Editing an antibody against a DUF3617 family protein

The target is a DUF3617 family protein from Gammaproteobacteria: MKFYRALTVIVASAASLAAVAEEPNINPGMWETTSTVTIQSEQFPIPPRTDTSSECVTAEKIAEGQAFLEDNDDCEFSEKDMRADGMDYTMTCKSPDGGSVTMNASMKFDGDSMTGTIDGDIESPMGVMNMNVEMSGTRTGDC

The starting antibody Fv, with heavy (H:) and light (L:) chains each numbered sequentially, is: VH: QVQLVQSGAEVKKPGASVKVSCKAFGYTFIFSITHWVRQAPGQGLEWVGWIIHITDFTNYAQKFQGRVTMTRDTSISTAYMELSRLRSDDTAVYYCARTSLSTQISGIWGQGTMVTVSS VL: DIQMTQSPSSVSASVGDRVTIACRASESIRNLLNWYQQRPGKAPQLLIYAASSLYSGVPSRFSGSGSGTDFTLTINSLQPEDFATYYCQQYYGKPWTFGGGTKLEIK

Structure prediction before any mutation:
Amino acid sequence: MKFYRALTVIVASAASLAAVAEEPNINPGMWETTSTVTIQSEQFPIPPRTDTSSECVTAEKIAEGQAFLEDNDDCEFSEKDMRADGMDYTMTCKSPDGGSVTMNASMKFDGDSMTGTIDGDIESPMGVMNMNVEMSGTRTGDC
Amino acid sequence: QVQLVQSGAEVKKPGASVKVSCKAFGYTFIFSITHWVRQAPGQGLEWVGWIIHITDFTNYAQKFQGRVTMTRDTSISTAYMELSRLRSDDTAVYYCARTSLSTQISGIWGQGTMVTVSS
Amino acid sequence: DIQMTQSPSSVSASVGDRVTIACRASESIRNLLNWYQQRPGKAPQLLIYAASSLYSGVPSRFSGSGSGTDFTLTINSLQPEDFATYYCQQYYGKPWTFGGGTKLEIK
């Protein structure tokens, strides 16, 4: 499983009232997505990791607000803002030892392309570690 | 229930390799670090290395450089340690232990895997 | 590597006694020190993290103190189940390093 999918959260459709008009500008099809994870740490250098994956993004997933996302019961959304040209949200994930990770995501959609970033700070006894995910994706064809 | 379950005991000849698995339950695997620690019979604890699950970054104790490889498979929440070119003084119980990226608390340990290296 | 020196190597005590175990680091590790208990045939069990913080589920008769280079584990009112080997361990730097252990025997 690609690590960027573990960092993305359940995007529950909030389309009950006014949000229905904000369908994202994402064309369904086969998508190739590249993401790079960078973690900044004072105590140990961590090289960046880049992964590329392909996935069928269905019209159903787009309508549900779940394109490029996977369900994860350990994480909660806040400040979710879905627009035709993008999406912003805050994700907080809990750890069984009482810690948490808070991430802020900003994504842009342009039909056959998408870009995004996920940024967060991870507090630990060894200092603050900064995490950044840079994402880009392109539609490559039909499923 | 949060726990780590390790693969079973192994008996190996000198020169062989061993791969020990550590399957995680009950937490978000990607935001974790797996440490490997061994204990020879009647001896103390010795850190072998670690793997950061989200980036696949590893760091090994100097004495194991070139002989150990740590990997993980996020799809099945499992970490692995492979030790090659085994010799008799690699006979030990091998433990996995989990810390999170956020707290570094090492309260969750596997049950241990006995690896015996003999002719 | 940060060397951890643990003393004593063994101690005999009676139920109800107070036992103190010392651990010294070869350089400052701030408060990034763990104490573990290990019973024969079992994995190490975390007692204390960050030098003095009690891990969840650990009895309050265990306490830790110290910072920098000198650290102490104290067991108040020793119980029969406390017969085990105790290890300190630093997580300030890599590699993790452990003390040599203290075997606690009950008289």
């Amino acid at each position: 499983m690609k690590f960027y999918r573990a960092l993305t959260v359940i995007v529950a459709s909030a389309a009950s009232l006014a949000a229905v008009a904000e369908e994202p500008n994402i064309n369904p099809g086969m998508w190739e997505t590249t993401s790079t994870v960078t973690i900044q740490s004072e105590q140990f250098p961590i090289p960046p990791r880049t992964d590329t994956s392909s996935e069928c993004v269905t019209a159903e997933k787009i309508a549900e607000g779940q394109a490029f996302l996977e369900d994860n019961d350990d994480c909660e959304f806040s400040e979710k803002d879905m627009r035709a040209d993008g999406m912003d949200y805050t994700m907080t994930c809990k750890s069984p030892d009482g810690g948490s990770v808070t991430m802020n995501a900003s994504m842009k959609f342009d039909g056959d392309s998408m870009t995004g970033t996920i940024d967060g700070d991870i507090e630990s006894p060894m200092g603050v570690m900064n995490m950044n995910v840079e994402m880009s994706g392109t539609r490559t064809g039909d499923c | 229930q949060v726990q780590l379950v390790q693969s079973g005991a192994e008996v190996k000849k000198p020169g062989a390799s061993v791969k020990v698995s550590c399957k995680a339950f009950g937490y978000t695997f990607i935001f974790s670090i797996t440490h490997w620690v061994r204990q020879a019979p009647g001896q103390g604890l010795e850190w072998v290395g670690w793997i950061i699950h989200i980036t696949d970054f590893t760091n090994y104790a100097q004495k194991f450089q070139g002989r150990v490889t740590m990997t993980r498979d996020t799809s099945i929440s499992t970490a692995y340690m492979e030790l090659s070119r085994l010799r008799s003084d690699d006979t030990a119980v091998y433990y996995c232990a989990r810390t999170s990226l956020s707290t570094q608390i090492s309260g969750i340990w596997g049950q241990g895997t006995m690896v015996t290296v003999s002719s | 590597d940060i060397q951890m020196t643990q003393s004593p190597s063994s101690v005999s005590a009676s139920v109800g006694d107070r036992v103190t175990i010392a651990c010294r680091a070869s350089e400052s590790i701030r408060n990034l020190l763990n104490w573990y208990q290990q019973r024969p045939g079992k994995a190490p069990q975390l007692l204390i993290y960050a030098a003095s913080s009690l891990y969840s589920g650990v009895p309050s008769r265990f306490s830790g103190s110290g910072s920098g280079t000198d650290f102490t584990l104290t067991i108040n009112s020793l119980q029969p189940e406390d017969f085990a080997t105790y290890y300190c361990q630093q997580y300030y730097g890599k590699p993790w390093t452990f003390g040599g252990g203290t075997k606690l025997e009950i008289k």

All structures and binding effects described here are predictions, and none has been measured.

Does H:F31A/H:F57K/H:R98M make a better, worse or equivalent binder? A far worse one, by prediction, than the starting design, our first template. In the template, H:F31 rests against the target's L7, C93 and M131, H:F57 covers its P45 and P47, and H:R98 forms a salt bridge with its D97. The mutant gives up two rings and that charge, and cannot be placed reliably, so the blame is hard to divide.

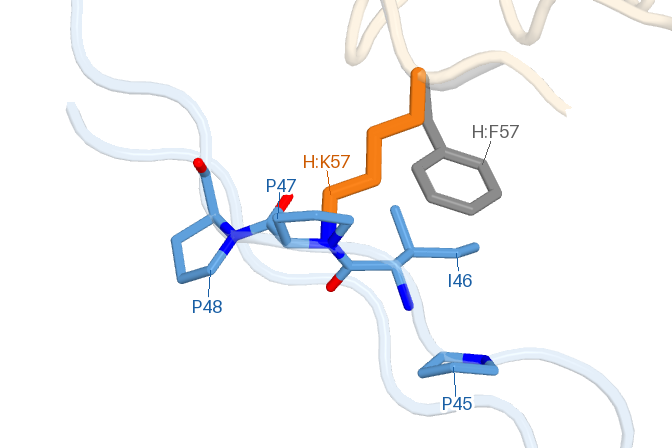
H:F57K laid onto the template's pose near P45, I46 and P47, with the old side chain gray, the new one orange and target residues blue. Only one of the repeated predictions is pictured each time, with dashes for its possible hydrogen bonds; the text counts only contacts that most of the models share.

What happens to binding with H:D56S/H:F57R? Predicted binding decreases sharply, and no dependable pose emerges. Serine cannot keep the salt bridge from H:D56 to target R49, and the arginine next door may repel that same residue.

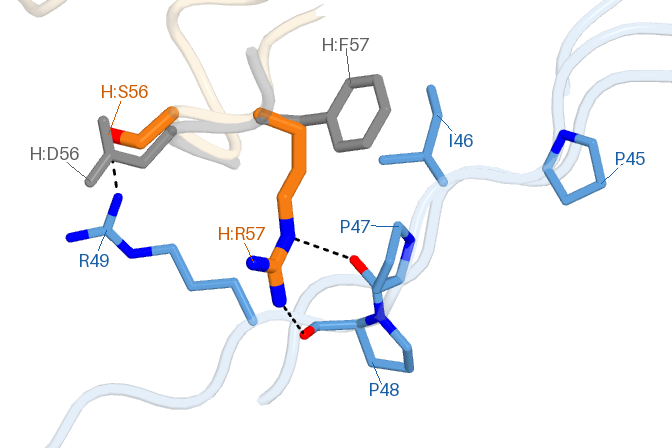
H:D56S/H:F57R near target P45, I46, P47 and R49.

Is H:S100V/H:I105T harmful or helpful? Harmful, the prediction suggests. Valine lacks the hydroxyl that lets H:S100 hydrogen-bond to target D97, which H:I105 only grazes. That loss is a plausible cause, though the mutant's pose is uncertain.

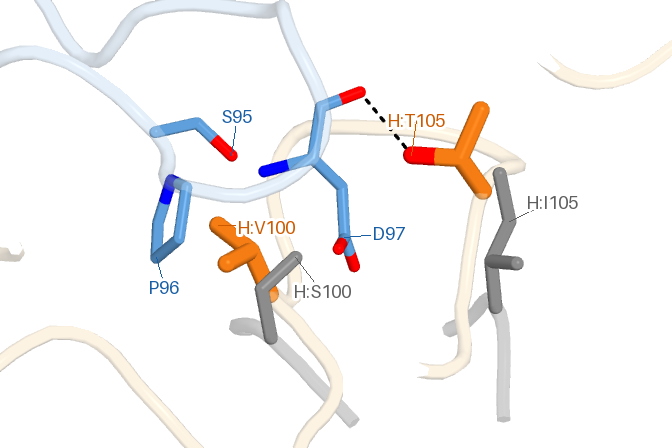
H:S100V/H:I105T near target S95, P96 and D97.

If H:T55Y were made, would binding suffer? Yes, it is predicted to suffer badly. The small threonine sits against target I46, while the mutant finds no convincing pose. A tyrosine ring may be too bulky here.

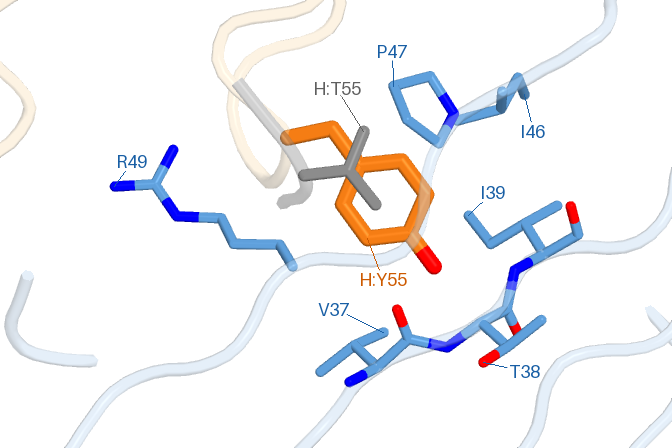
H:T55Y near target V37, I39, I46 and R49.

Is H:Q104Y likely to harm binding? No, it is predicted to help, and this mutant becomes the template. In the third heavy-chain binding loop, glutamine leans on target M126, whereas tyrosine covers both S124 and M126. The broader, less polar surface seems to outweigh losing the salt bridge between H:R98 and target D97.

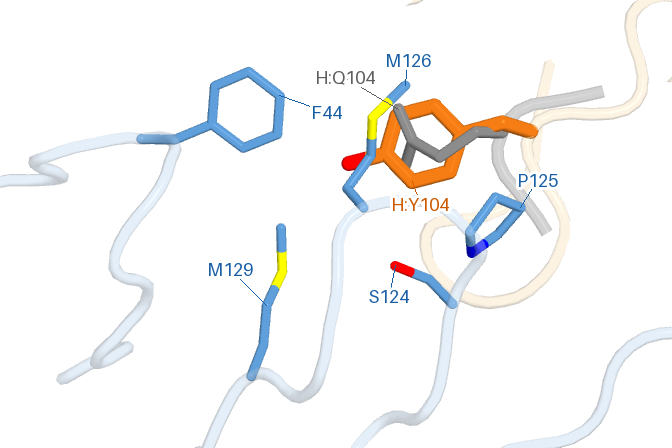
H:Q104Y near target S124, P125 and M126.

Is the H:F57Y/L:K94I mutant better, worse or equivalent? Equivalent, as computed, so the template stays. H:Y57 adds target F44 and P45 to the I46 and P47 contacts, L:I94 meets target F44 as lysine does, and the H:R98 salt bridge returns. The extra contacts bring no evident benefit.

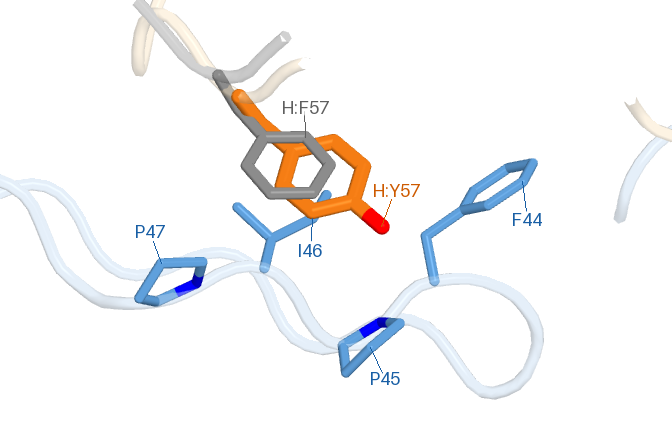
H:F57Y near target F44, P45, I46 and P47.

How does binding respond to H:F57R/H:S102D/H:Y104A? Modelled binding drops steeply, leaving no trustworthy pose. The edits remove the rings covering target I46 and P47 on one side and S124 and M126 on the other. They also put an acid where H:S102 skims target E123. Any of these could hurt.

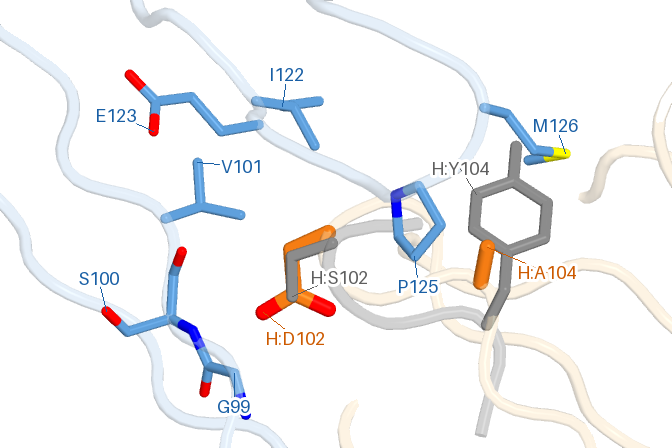
H:S102D/H:Y104A near target I122, E123, P125 and M126.

Does H:Y27I/H:I54Y hurt or help? It is predicted to hurt a great deal. H:I27 keeps the contact with target P96. H:Y54 keeps target V37 and M131, swaps L7 for F3 and I39, and hydrogen-bonds to the N132 backbone instead of Y4. These contacts do not explain so large a loss.

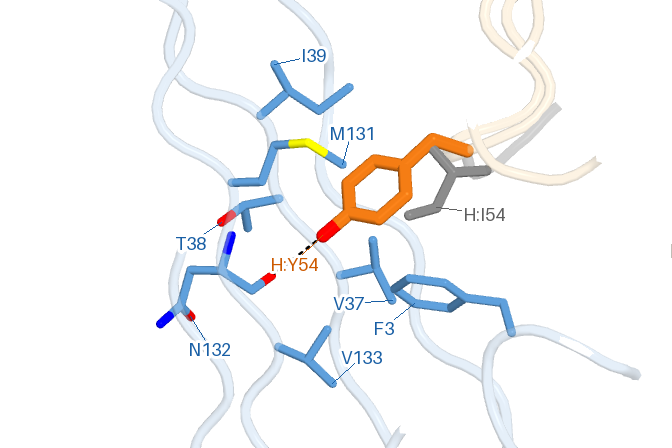
H:I54Y near target F3, V37, I39, M131 and N132.

Would binding suffer with H:I105Y? Yes, severely, according to the prediction. Isoleucine lies against target D97, but tyrosine hardly makes contact, suggesting that the ring cannot use the same space.

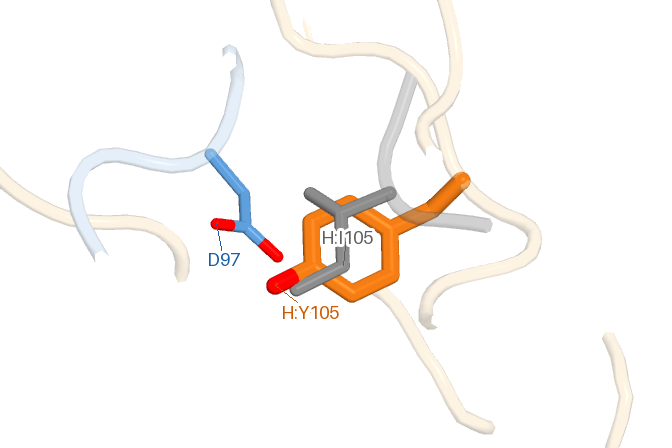
H:I105Y near target D97, with the template laid onto the mutant's pose.

Is H:S100R likely to be harmful? Yes, it is predicted to be very harmful. Serine's hydrogen bonds to target D97 disappear, and the antibody adopts a different pose in which arginine merely brushes target D73 and D74. An attractive charge apparently cannot replace a small residue's fit.

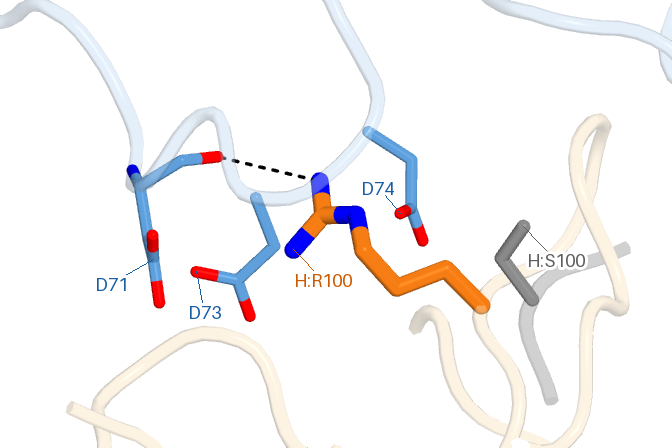
H:S100R near target D71, D73 and D74, with the template laid onto the mutant's pose.

Does L:Y91V give a better, worse or equivalent binder? A much worse one, as modelled. Tyrosine only grazes target M126, and valine makes no lasting contact. Elsewhere, H:S100 loses a hydrogen bond to target D97 and L:K94 leaves target F44, so the ring may support the neighboring loops.

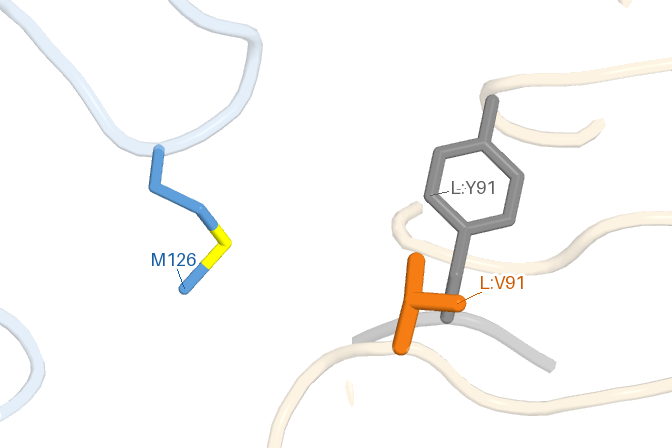
L:Y91V near target M126.

What happens if H:F29S/L:K94R is introduced? Predicted binding increases, and both edits enter the template. H:F29 has no stable target contact, but the H:S29 backbone hydrogen-bonds to target D74. L:R94 keeps lysine's contact with target F44 and adds a hydrogen bond to the Q43 backbone, while H:F31 now reaches target I122. Either edit, or both, could be responsible.

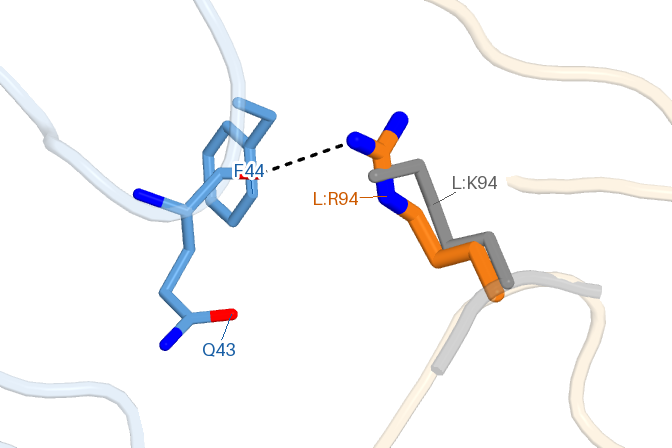
L:K94R near target Q43 and F44.

Is H:Y27F/H:I54V/L:L32F harmful or helpful? Neither, by prediction, and the template is unchanged. L:F32 adds target M126 to P125, but H:F27 keeps P96 without S95, and the shorter H:V54 loses close packing against F3 and M131. Hydrogen bonds to the target backbone also disappear, so gains and losses may cancel.

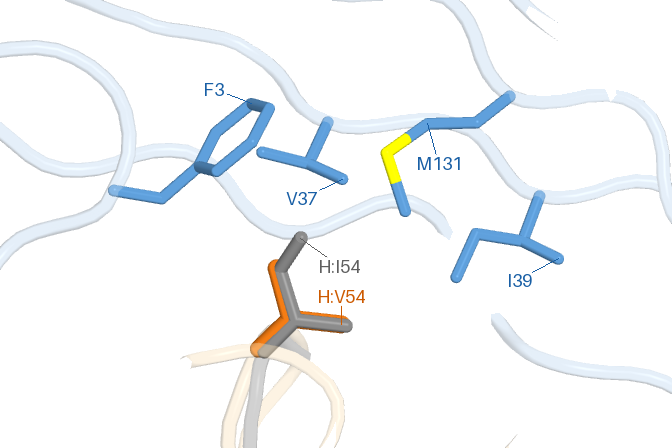
H:I54V near target F3, V37, I39 and M131.

If H:F57Y were made alone, would binding suffer? No, it is expected to hold steady, and the template keeps phenylalanine. The ring's contacts shift from target I46 and P47 to F44, P45 and I46. This nonpolar loop seems to accept either aromatic residue.

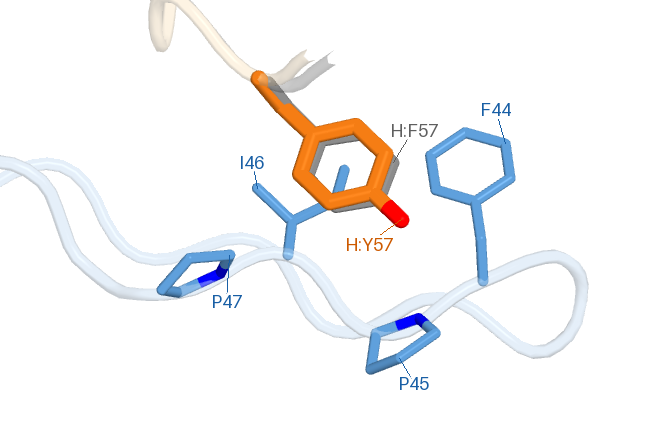
H:F57Y beside the target stretch from F44 to P47.

Is H:T99E/H:Y104M/L:P95R likely to harm binding? No, the computed effect is beneficial, and the mutant becomes the template. H:M104 adds target P125 to S124 and M126, perhaps because a flexible side chain follows that loop closely. H:T99 only brushes target D97, and neither H:E99 nor L:R95 holds a target contact. Elsewhere, H:I54, H:T55 and L:Y92 gain packing against target I39, R49 and M126, respectively, while H:S100, H:S102 and L:R94 lose hydrogen bonds. No single edit can take the credit.

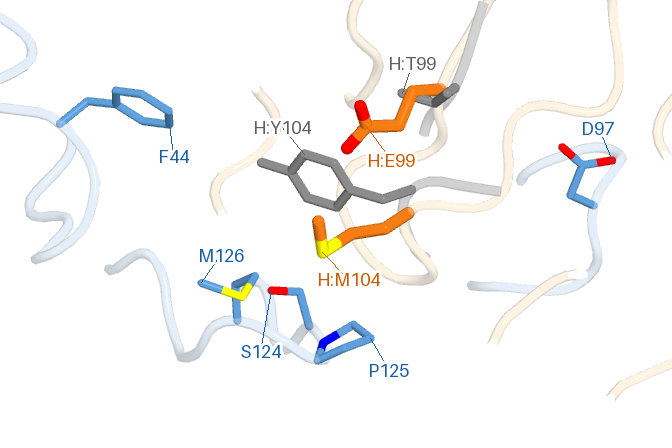
H:T99E/H:Y104M near target D97, S124, P125 and M126.

Is the H:S29D/H:F31Y mutant better, worse or equivalent? About equivalent in predicted binding, so neither edit is kept. H:Y31 occupies the same target patch as phenylalanine: C93, V101, M103, I122 and M131. H:D29 loses serine's hold on target D74, possibly through charge repulsion, while H:L101 gains target M129.

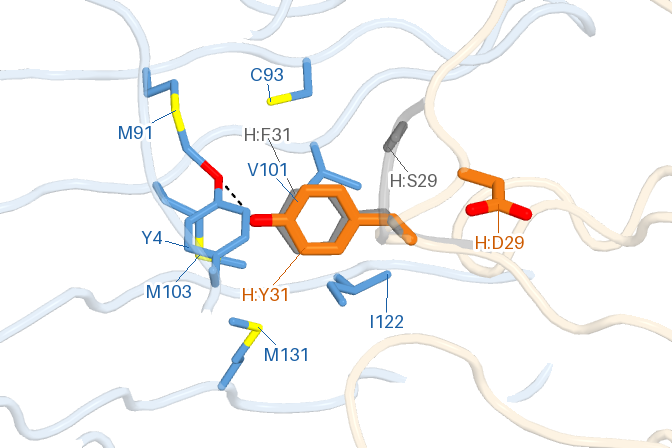
H:S29D/H:F31Y with target C93, V101, M103, I122 and M131.

What does H:T55Y/H:I105L do to binding? Predicted binding decreases, and the template stays. H:L105 meets target D97 as isoleucine does. H:Y55 keeps threonine's contacts with target V37, I39 and R49, and adds M1, F3, I46 and a hydrogen bond to the P47 backbone. The contacts leave the loss unexplained, though H:T55Y also fares poorly alone.

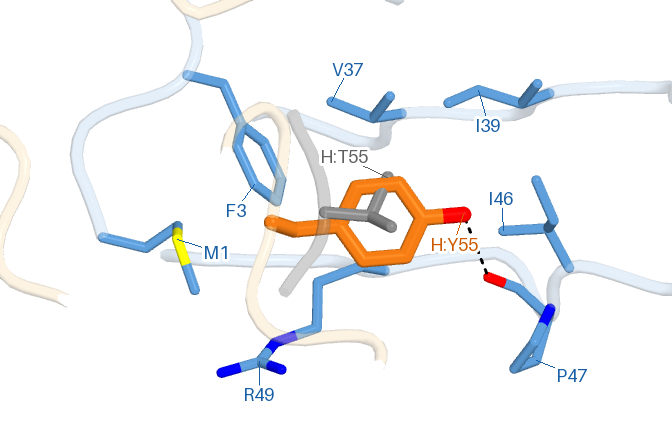
H:T55Y near target F3, V37, I39, I46, P47 and R49.

The best design carries H:F29S/H:T99E/H:Q104M/L:K94R/L:P95R. Its interface is modelled with confidence, and it is predicted to bind far better than the start.

Its sequence is: VH: QVQLVQSGAEVKKPGASVKVSCKAFGYTSIFSITHWVRQAPGQGLEWVGWIIHITDFTNYAQKFQGRVTMTRDTSISTAYMELSRLRSDDTAVYYCARESLSTMISGIWGQGTMVTVSS VL: DIQMTQSPSSVSASVGDRVTIACRASESIRNLLNWYQQRPGKAPQLLIYAASSLYSGVPSRFSGSGSGTDFTLTINSLQPEDFATYYCQQYYGRRWTFGGGTKLEIK

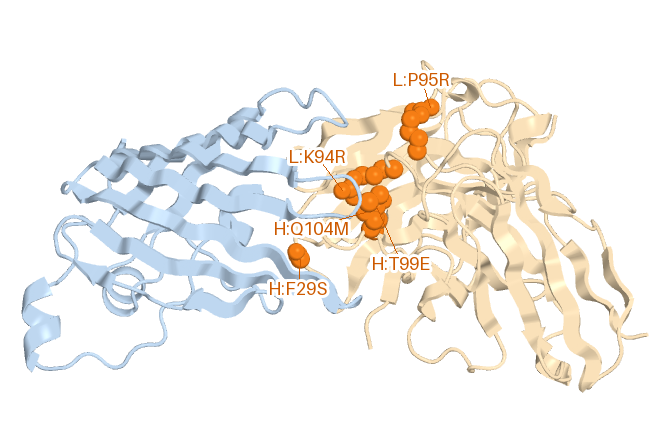
The final complex, with the target pale blue, the antibody pale orange and the side chains that differ from the start as orange spheres.

Against this target, the predictions favor nonpolar packing bordered by polar contacts. An aromatic ring at H:31 covers the target's C93, V101, M103, I122 and M131, with H:L101 and H:I54 alongside. Another at H:57 joins H:W50 on the target loop from F44 to P47. Phenylalanine and tyrosine both appear to serve at H:31 and H:57. The target loop from S124 to M126 favors a sizable, mostly nonpolar residue at H:104, with tyrosine helping alone and methionine as part of a combination.

Around that packing, the favored design pairs H:D56 with target R49, H:T28 and H:S29 with target D74, and L:R94 with target Q43 and F44. The H:R98 salt bridge appears dispensable. The predictions favor keeping H:S100 and H:T55 small and retaining L:Y91 despite its scant target contact. They disfavor tyrosine at H:55 or H:105 and, on the weaker evidence of combined edits, tyrosine at H:54 or a positive charge at H:57.